# Designing a minibinder for a Vitreoscilla acetyltransferase

The target, an acetyltransferase from Vitreoscilla: MLMRPANGDDLPQLAALEAACNPHPWTLKQLQQSLAQDSIDVIEHDGHIVAMLVSKSLFAEAEIYLINTAVTFRRQGLAKQLIAYLQQHNQRIFLEVRASNRTAQCAYASLGFQQIAIRRAYYVCDEGREDALILEWSC

The starting binder: MTKEEELEILKKAAEEQIKRFPIDNDDEKDDKKTYQYIRILLRNLYLFKLKYGSSEEQKKLLKKVADYYRKRFANSKIDDPKVKEYLKDV

Predicted complex (target, then binder):
């Protein structure tokens, strides 16, 4: 498996991976904008993008906007590899996660992330709204 | 990096972010991209003040970012003690 920056030729595979992972996926336009204005790192296996991480950095502080792993490649530590790469290049990382997403919360805790803030009733869900937890890792 | 270069980078980053995500943009994915990065900008402007002291330029930039934050997230119920600290005197 190869970790590398994404480029414009990757856009169809990025869109396909996002659509497979998110019931309300980022639009093609949003992904194009992120390629131009943010960082997108991918893990490639046999010519296929199997994981992606979108982030933006300033002064060795980064925000993670999006993490996707292909369903058949989950539980192999690919998301953790992408985050560890970001940890090597930054002193502080922020992200937000739905309060209901316990699997992701546990994974982030194992990587040293801690909750520092909360946005009450931020995410729309079937029962109304749910909170967004703001997590921070710092070295 | 000099004090002046650091402040110029913060200014350009803030202006780009505000231009990219106008206050009336309510797309959830764009809002997500906005909150955390504005938090980083506010933090760095606050730390800039602690490191170098206040200047007219730093105060003006901090006010610009703070005004954007308050307008953009006015209807949000955010419990973020550090952002409250960064904005205490703004």
């Amino acid at each position: 498996m190869l970790m590398r920056p994404a480029n414009g030729d990757d856009l169809p595979q990025l869109a396909a991976l996002e659509a497979a992972c998110n019931p309300h996926p980022w639009t093609l336009k949003q992904l194009q904008q992120s390629l131009a204005q943010d960082s997108i790192d991918v893990i490639e296996h046999d010519g296929h993008i199997v994981a992606m991480l979108v982030s933006k950095s300033l002064f060795a502080e980064a925000e993670i906007y999006l993490i996707n792993t292909a369903v058949t490649f989950r539980r192999q530590g690919l998301a953790k590899q992408l985050i560890a790469y970001l940890q090597q290049h930054n002193q502080r990382i922020f992200l937000e996660v739905r309060a209901s997403n316990r699997t992701a919360q546990c994974a982030y805790a194992s990587l040293g992330f801690q909750q520092i803030a909360i946005r009450r009733a931020y995410y729309v869900c079937d029962e109304g709204r749910e909170d967004a937890l703001i997590l921070e890792w710092s070295c | 990096m000099t004090k002046e270069e650091e402040l110029e980078i913060l200014k350009k980053a803030a202006e780009e972010q505000i231009k990219r995500f106008p206050i009336d943009n309510d797309d959830e994915k764009d809002d997500k991209k906005t909150y955390q990065y504005i938090r980083i900008l506010l933090r760095n402007l606050y730390l800039f003040k602690l490191k170098y002291g206040s200047s007219e330029e730093q105060k003006k930039l901090l006010k610009k970012v703070a005004d954007y934050y308050r307008k953009r997230f006015a209807n949000s119920k955010i419990d973020d003690p550090k952002v409250k600290e960064y904005l205490k005197d703004v």

All structures here are computed, so every effect on binding is a prediction rather than a measurement.

## 1. Leu10→His, Asp31→Gly, Ser76→Gly

Is predicted binding stronger or weaker with Leu10→His, Asp31→Gly and Ser76→Gly in the binder? Far weaker, so the starting design remains the template, the best design so far.

In the template, Leu10 rests against the target's Phe59, Asp31 forms a salt bridge with its Arg119 and a hydrogen bond with its Tyr122, and Ser76 also bonds to that arginine. The variant cannot be placed reliably. Glycine can make none of those side-chain bonds, though any of the substitutions could be responsible.

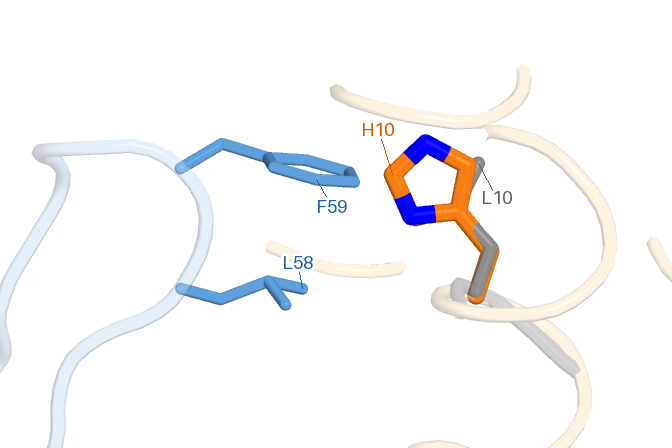
Leu10→His overlaid on the template's pose near target Leu58 and Phe59, with the old side chain gray, the new one orange and target residues blue. These views use one predicted model apiece and draw its polar contacts as dashes; the discussion ignores those that don't recur across predictions.

## 2. Glu6→Gln, Lys33→Tyr, Phe73→Arg

Is the variant with Glu6→Gln, Lys33→Tyr and Phe73→Arg predicted to bind worse than the template? No, they are comparable, and the template stays.

Like lysine, Tyr33 in the second helix lies against target Trp26 and Tyr65, and it adds a hydrogen bond to the tryptophan. However, Gln6 only grazes target Phe59, and Arg73 loses the phenylalanine's contact with target Arg119. Gains and losses may cancel.

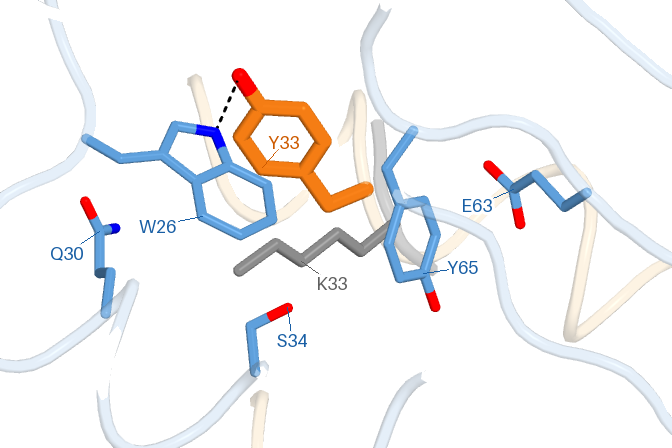
Lys33→Tyr beside target Trp26, Glu63 and Tyr65.

## 3. Gln17→Trp, Arg20→Thr, Asn44→Tyr

Is modelled binding better after Gln17→Trp, Arg20→Thr and Asn44→Tyr, or not? It is much worse, and the variant is dropped.

No dependable pose emerges. Threonine cannot reproduce Arg20's salt bridge to target Asp38. Large rings may also fit poorly where Gln17 skims target Lys56 and Tyr65, or where Asn44 hydrogen-bonds to target Glu61.

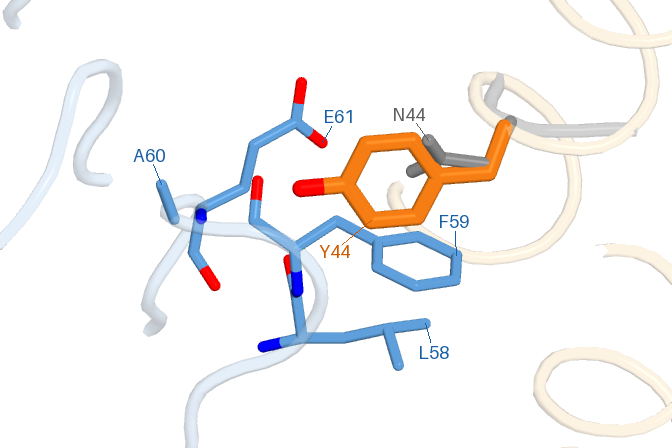
Asn44→Tyr superimposed on the template's pose, near target Phe59 and Glu61.

## 4. Asp79→Asn

Could Asp79→Asn boost the binder's affinity? No, it is predicted to reduce it sharply, so aspartate stays.

Asp79 sits in the binder's strand, touching target Ile118 and pairing with it backbone to backbone. Asparagine should be able to do the same, yet the variant finds no convincing position. The contacts do not explain this result.

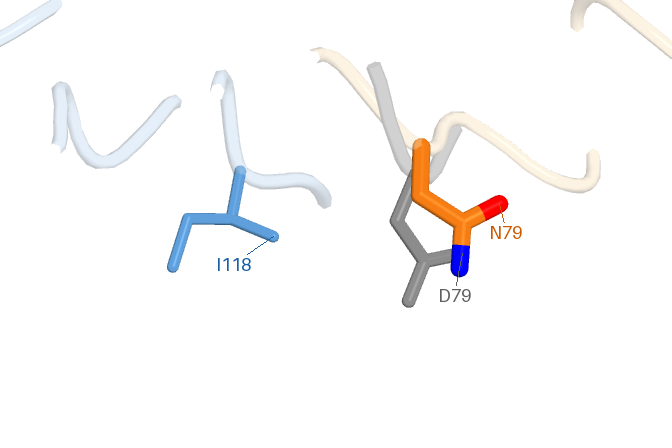
Asp79→Asn laid onto the template's pose beside target Ile118.

## 5. Lys29→Ser, Tyr37→Phe, Leu41→Arg

Are Lys29→Ser, Tyr37→Phe and Leu41→Arg together a gain or a loss? Seemingly a large loss in predicted binding, and none is kept.

All lie in the second helix. Lys29 hydrogen-bonds to the backbone of target His24 and Pro25, Tyr37 leans on target Lys56 and Leu58, and Leu41 brushes that leucine. Serine may be too short, or arginine unwelcome near a nonpolar surface, but there is no trustworthy pose to check.

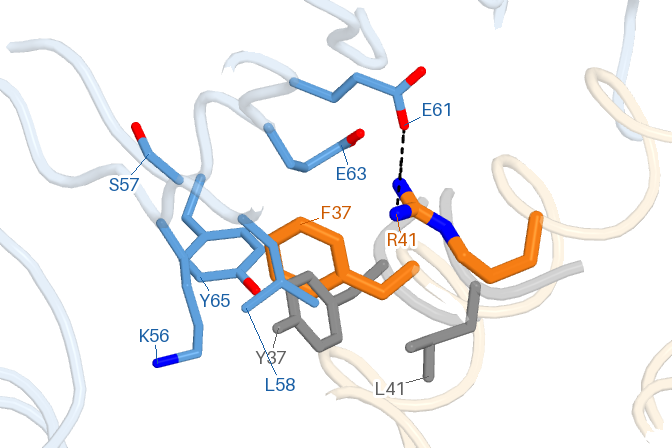
Tyr37→Phe and Leu41→Arg with target Lys56, Leu58 and Glu63.

## 6. Arg20→His

After Arg20→His, how well is the binder expected to bind? Far less well than before, so arginine remains.

From the first helix, Arg20 hydrogen-bonds to target Gln37 and forms a salt bridge with target Asp38, despite the like charge of target Lys56 nearby. Histidine is shorter and mostly neutral. Lost reach and charge plausibly explain why this variant has no settled pose.

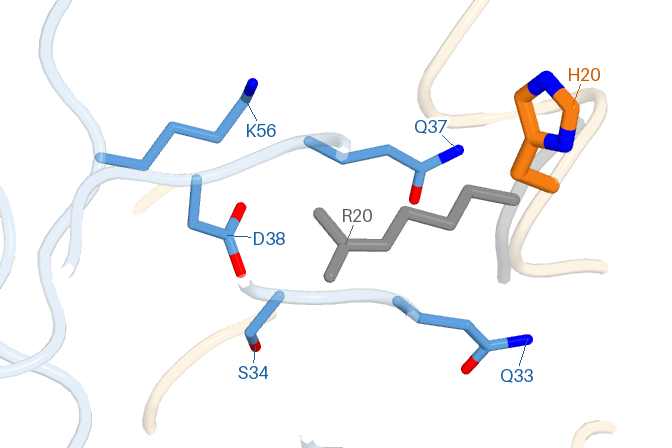
Arg20→His overlaid on the template's pose, near target Gln37, Asp38 and Lys56.

## 7. Lys33→Pro

Which word suits the Lys33→Pro variant's predicted binding: stronger or weaker? Neither. It is about equal, and the template is unchanged.

Pro33 still touches target Tyr65, but gives up the backbone hydrogen bond to it and the contact with target Trp26. New hydrogen bonds from binder Gln17 to target Tyr65, and from the backbone of binder Gln36 to target Glu63, may compensate.

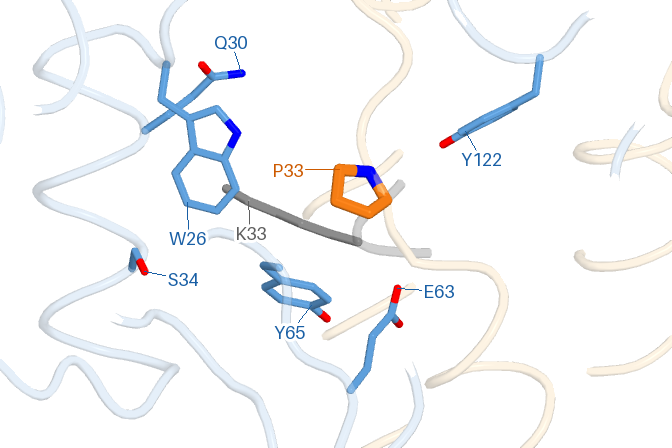
Lys33→Pro with target Trp26, Glu63 and Tyr65.

## 8. Lys33→Ile

Is the Lys33→Ile variant computed to bind worse than the template? Yes, far worse, and it is set aside.

Lysine lies against target Trp26 and Tyr65, whereas the isoleucine variant cannot be positioned with confidence. Since tyrosine and proline are tolerated here, lost charge or helix stability is an unlikely explanation. Isoleucine's branching near the backbone may crowd the site, but that is conjecture.

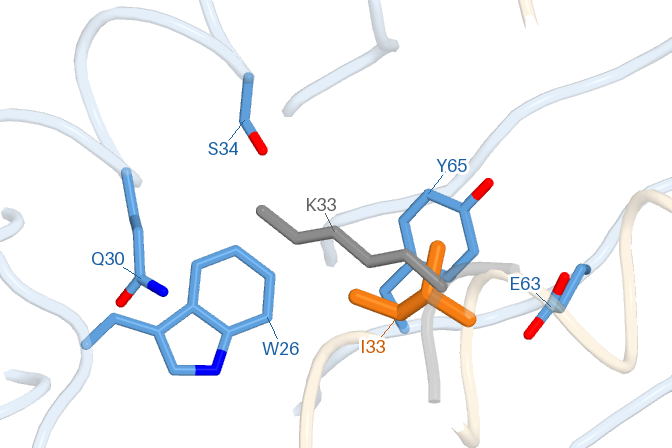
Lys33→Ile superimposed on the template's pose, beside target Trp26 and Tyr65.

## 9. Tyr37→Glu, Ile40→Met, Phe73→Gln

Is predicted binding better after Tyr37→Glu, Ile40→Met and Phe73→Gln, or not? It is worse, so the template stands.

Glu37 gains a hydrogen bond to target Tyr65 but loses the ring's contact with target Leu58. Met40 touches target Leu58 and Glu63, abandoning isoleucine's contacts with target Glu61, Ala62 and Phe94. Gln73 trades packing against target Arg119 for a hydrogen bond. The new polar bonds apparently do not repay the lost packing.

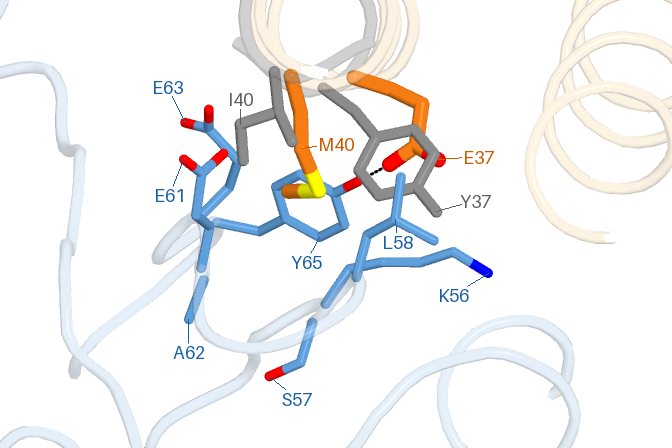
Ile40→Met and Tyr37→Glu with target Lys56, Leu58, Glu63 and Tyr65.

## 10. Asp79→Val

Could Asp79→Val strengthen the binder's hold? No, predicted binding stays level, and valine is not adopted.

Val79 preserves both the packing and the backbone hydrogen bond with target Ile118. Valine generally suits strands, and a negative charge seems unnecessary here, so lost charge alone cannot account for the asparagine result.

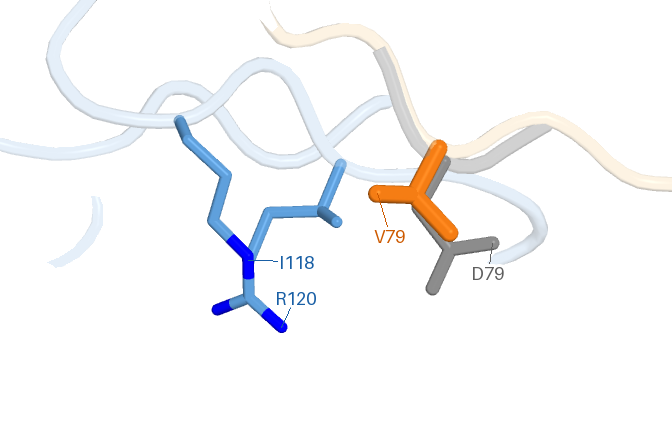
Asp79→Val beside target Ile118 and Arg120.

## 11. Ile9→Gln

Would you call Ile9→Gln a gain or a loss for binding? The prediction is a heavy loss, so isoleucine stays.

Ile9 joins binder Met1, Glu6 and Leu10 around the ring of target Phe59. The variant yields no reliable complex. A polar amide probably disrupts this largely hydrophobic cluster, since burying it without hydrogen-bond partners is costly.

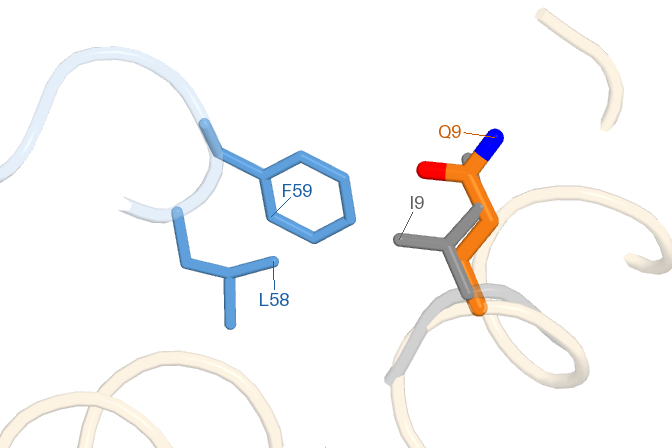
Ile9→Gln near target Leu58 and Phe59.

## 12. Lys32→Gln

After Lys32→Gln, how well is the binder predicted to bind? Better than before, and this variant becomes the template.

Lys32 hydrogen-bonds to target Tyr122 through its backbone. Gln32 keeps that bond, settles against the same tyrosine and adds a hydrogen bond to the backbone of target Tyr65. Its neutral amide, both donor and acceptor, probably suits this spot better than a charge. Next door, binder Lys33 gains a salt bridge to target Asp38 while losing its backbone bond to target Tyr65.

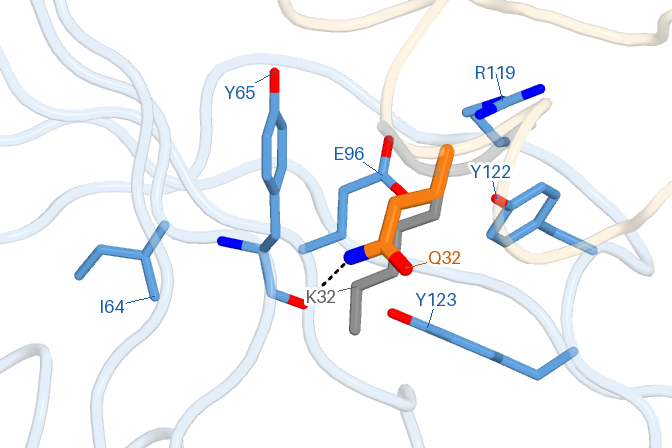
Lys32→Gln among target Tyr65, Glu96 and Tyr122.

## 13. Ile9→Leu, Lys77→Tyr, Asp80→Thr

Do Ile9→Leu, Lys77→Tyr and Asp80→Thr make modelled binding stronger or weaker? Much weaker, and all are discarded.

In the template, Ile9 contacts target Phe59, Lys77 lies along target Arg120 with their backbones paired, and Asp80 touches target Ala117. The variant's placement is uncertain, so the damage could be at the hydrophobic cluster, the strand or both.

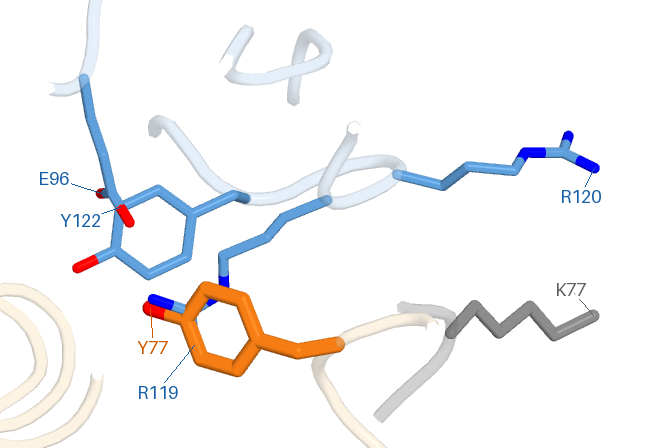
Lys77→Tyr laid onto the template's pose, near target Arg119, Arg120 and Tyr122.

## 14. Glu6→Asn, Arg20→Glu, Asn44→Asp

Is the variant with Glu6→Asn, Arg20→Glu and Asn44→Asp expected to bind worse than the template? Yes, far worse, and it goes no further.

No credible pose is found, but the old contacts suggest repulsion: acids replace both Arg20, the partner of target Asp38, and Asn44, the partner of target Glu61. Shortening Glu6 may also loosen contact with target Phe59.

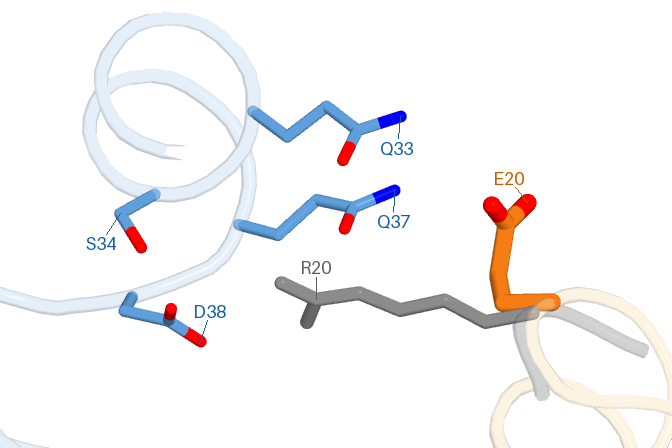
Arg20→Glu overlaid on the template's pose, near target Gln37 and Asp38.

## 15. Gln36→Gly, Tyr37→Phe, Asn44→Gln

Is computed binding better after Gln36→Gly, Tyr37→Phe and Asn44→Gln, or not? Better, yes, and all three join Gln32 in the template.

Gly36 gives up glutamine's side-chain contacts with target Glu63 and Glu96, but its backbone hydrogen-bonds to Glu63. Phe37's backbone does likewise, while its ring stays against target Lys56 and Leu58. The longer Gln44 keeps the hydrogen bond to target Glu61 and also reaches target Phe59. The helix may sit more snugly, though no single substitution can be credited.

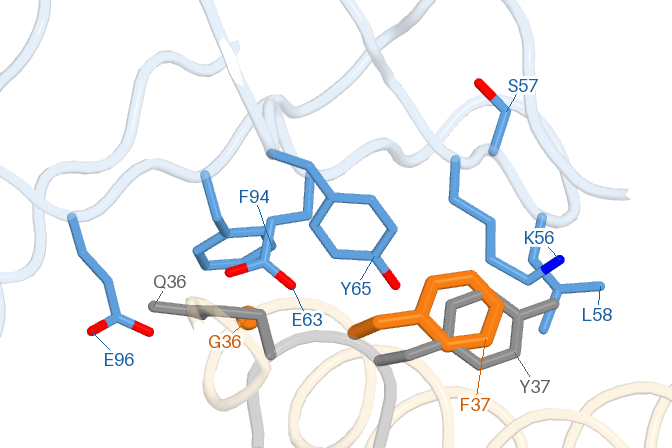
Tyr37→Phe and Gln36→Gly with target Lys56, Leu58, Glu63 and Glu96.

## 16. Phe37→Trp

Could Phe37→Trp raise affinity for the target? No, it is predicted to lower it, so phenylalanine remains.

Trp37 keeps phenylalanine's contacts and adds target Ser57. However, binder Ala13 parts from target Leu58, and binder Gln17 loses its hydrogen bond to target Tyr65. The larger ring may nudge the first helix away.

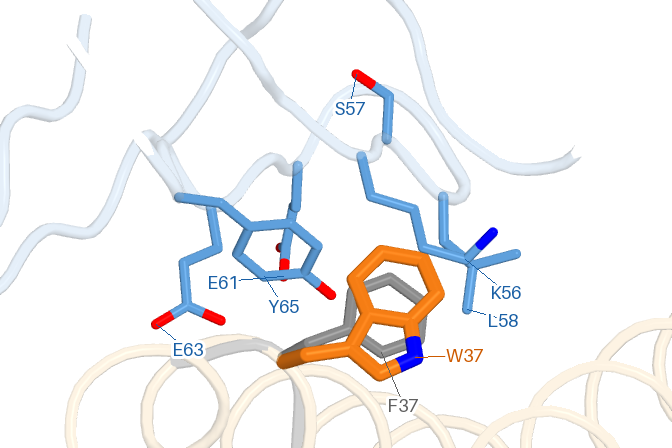
Phe37→Trp beside target Lys56, Ser57 and Leu58.

## 17. Ser76→Gln

Is Ser76→Gln a gain or a loss for predicted binding? Seemingly a gain, and it is carried forward.

In the current template, the loop residue Ser76 only skims target Arg119 and Arg120. Gln76 hydrogen-bonds to that Arg119, probably helped by its greater reach. Elsewhere, binder Asp27 regains a hydrogen bond to target Gln30, while binder Gln17 loses its bond to target Tyr65.

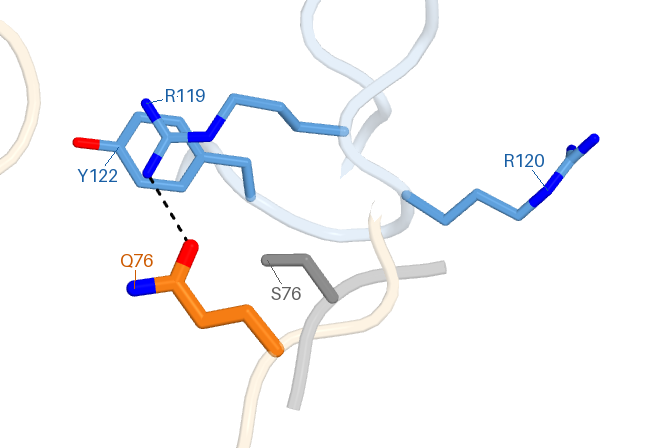
Ser76→Gln near target Arg119, Arg120 and Tyr122.

## The final design and what this target wants

The best design overall carries Lys32→Gln, Gln36→Gly, Tyr37→Phe, Asn44→Gln and Ser76→Gln, and is predicted to bind far better than the start, with a confidently modelled interface.

Its sequence: MTKEEELEILKKAAEEQIKRFPIDNDDEKDDQKTYGFIRILLRQLYLFKLKYGSSEEQKKLLKKVADYYRKRFANQKIDDPKVKEYLKDV

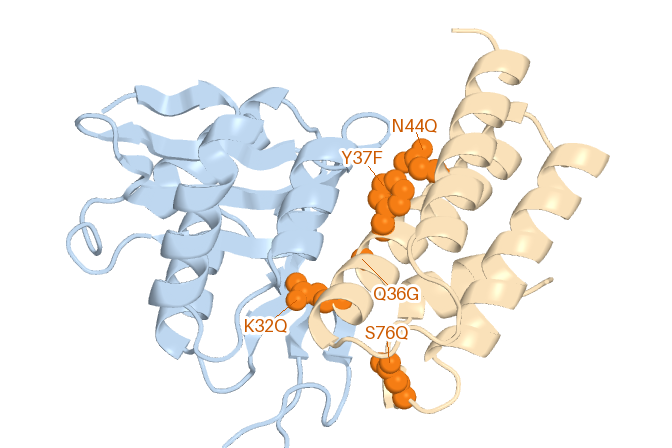
The whole final complex, with the target pale blue, the binder pale orange and side chains that differ from the start as orange spheres.

The predictions favor nonpolar cover for target Leu58 and Phe59, supplied by binder Ile9, Leu10, Ala13, Phe37 and Ile40. Around this patch, they favor a long, positive side chain at binder position 20 for target Asp38, and glutamines at 32 and 76 to bond with the target's Tyr65 backbone and Arg119. Binder Gly36, Phe37 and Gln44 are supported only as a set.

The best model also keeps salt bridges from binder Asp31 to target Arg119 and from binder Arg43 to target Glu61. Binder Lys29 and Lys33 rest on target Trp26, and binder positions 77 and 79 pair with the backbone of target Arg120 and Ile118.

The predictions argue against glutamine at binder position 9, histidine at 20, isoleucine at 33, tryptophan at 37 and asparagine at 79, and probably against acids facing target Asp38 or Glu61.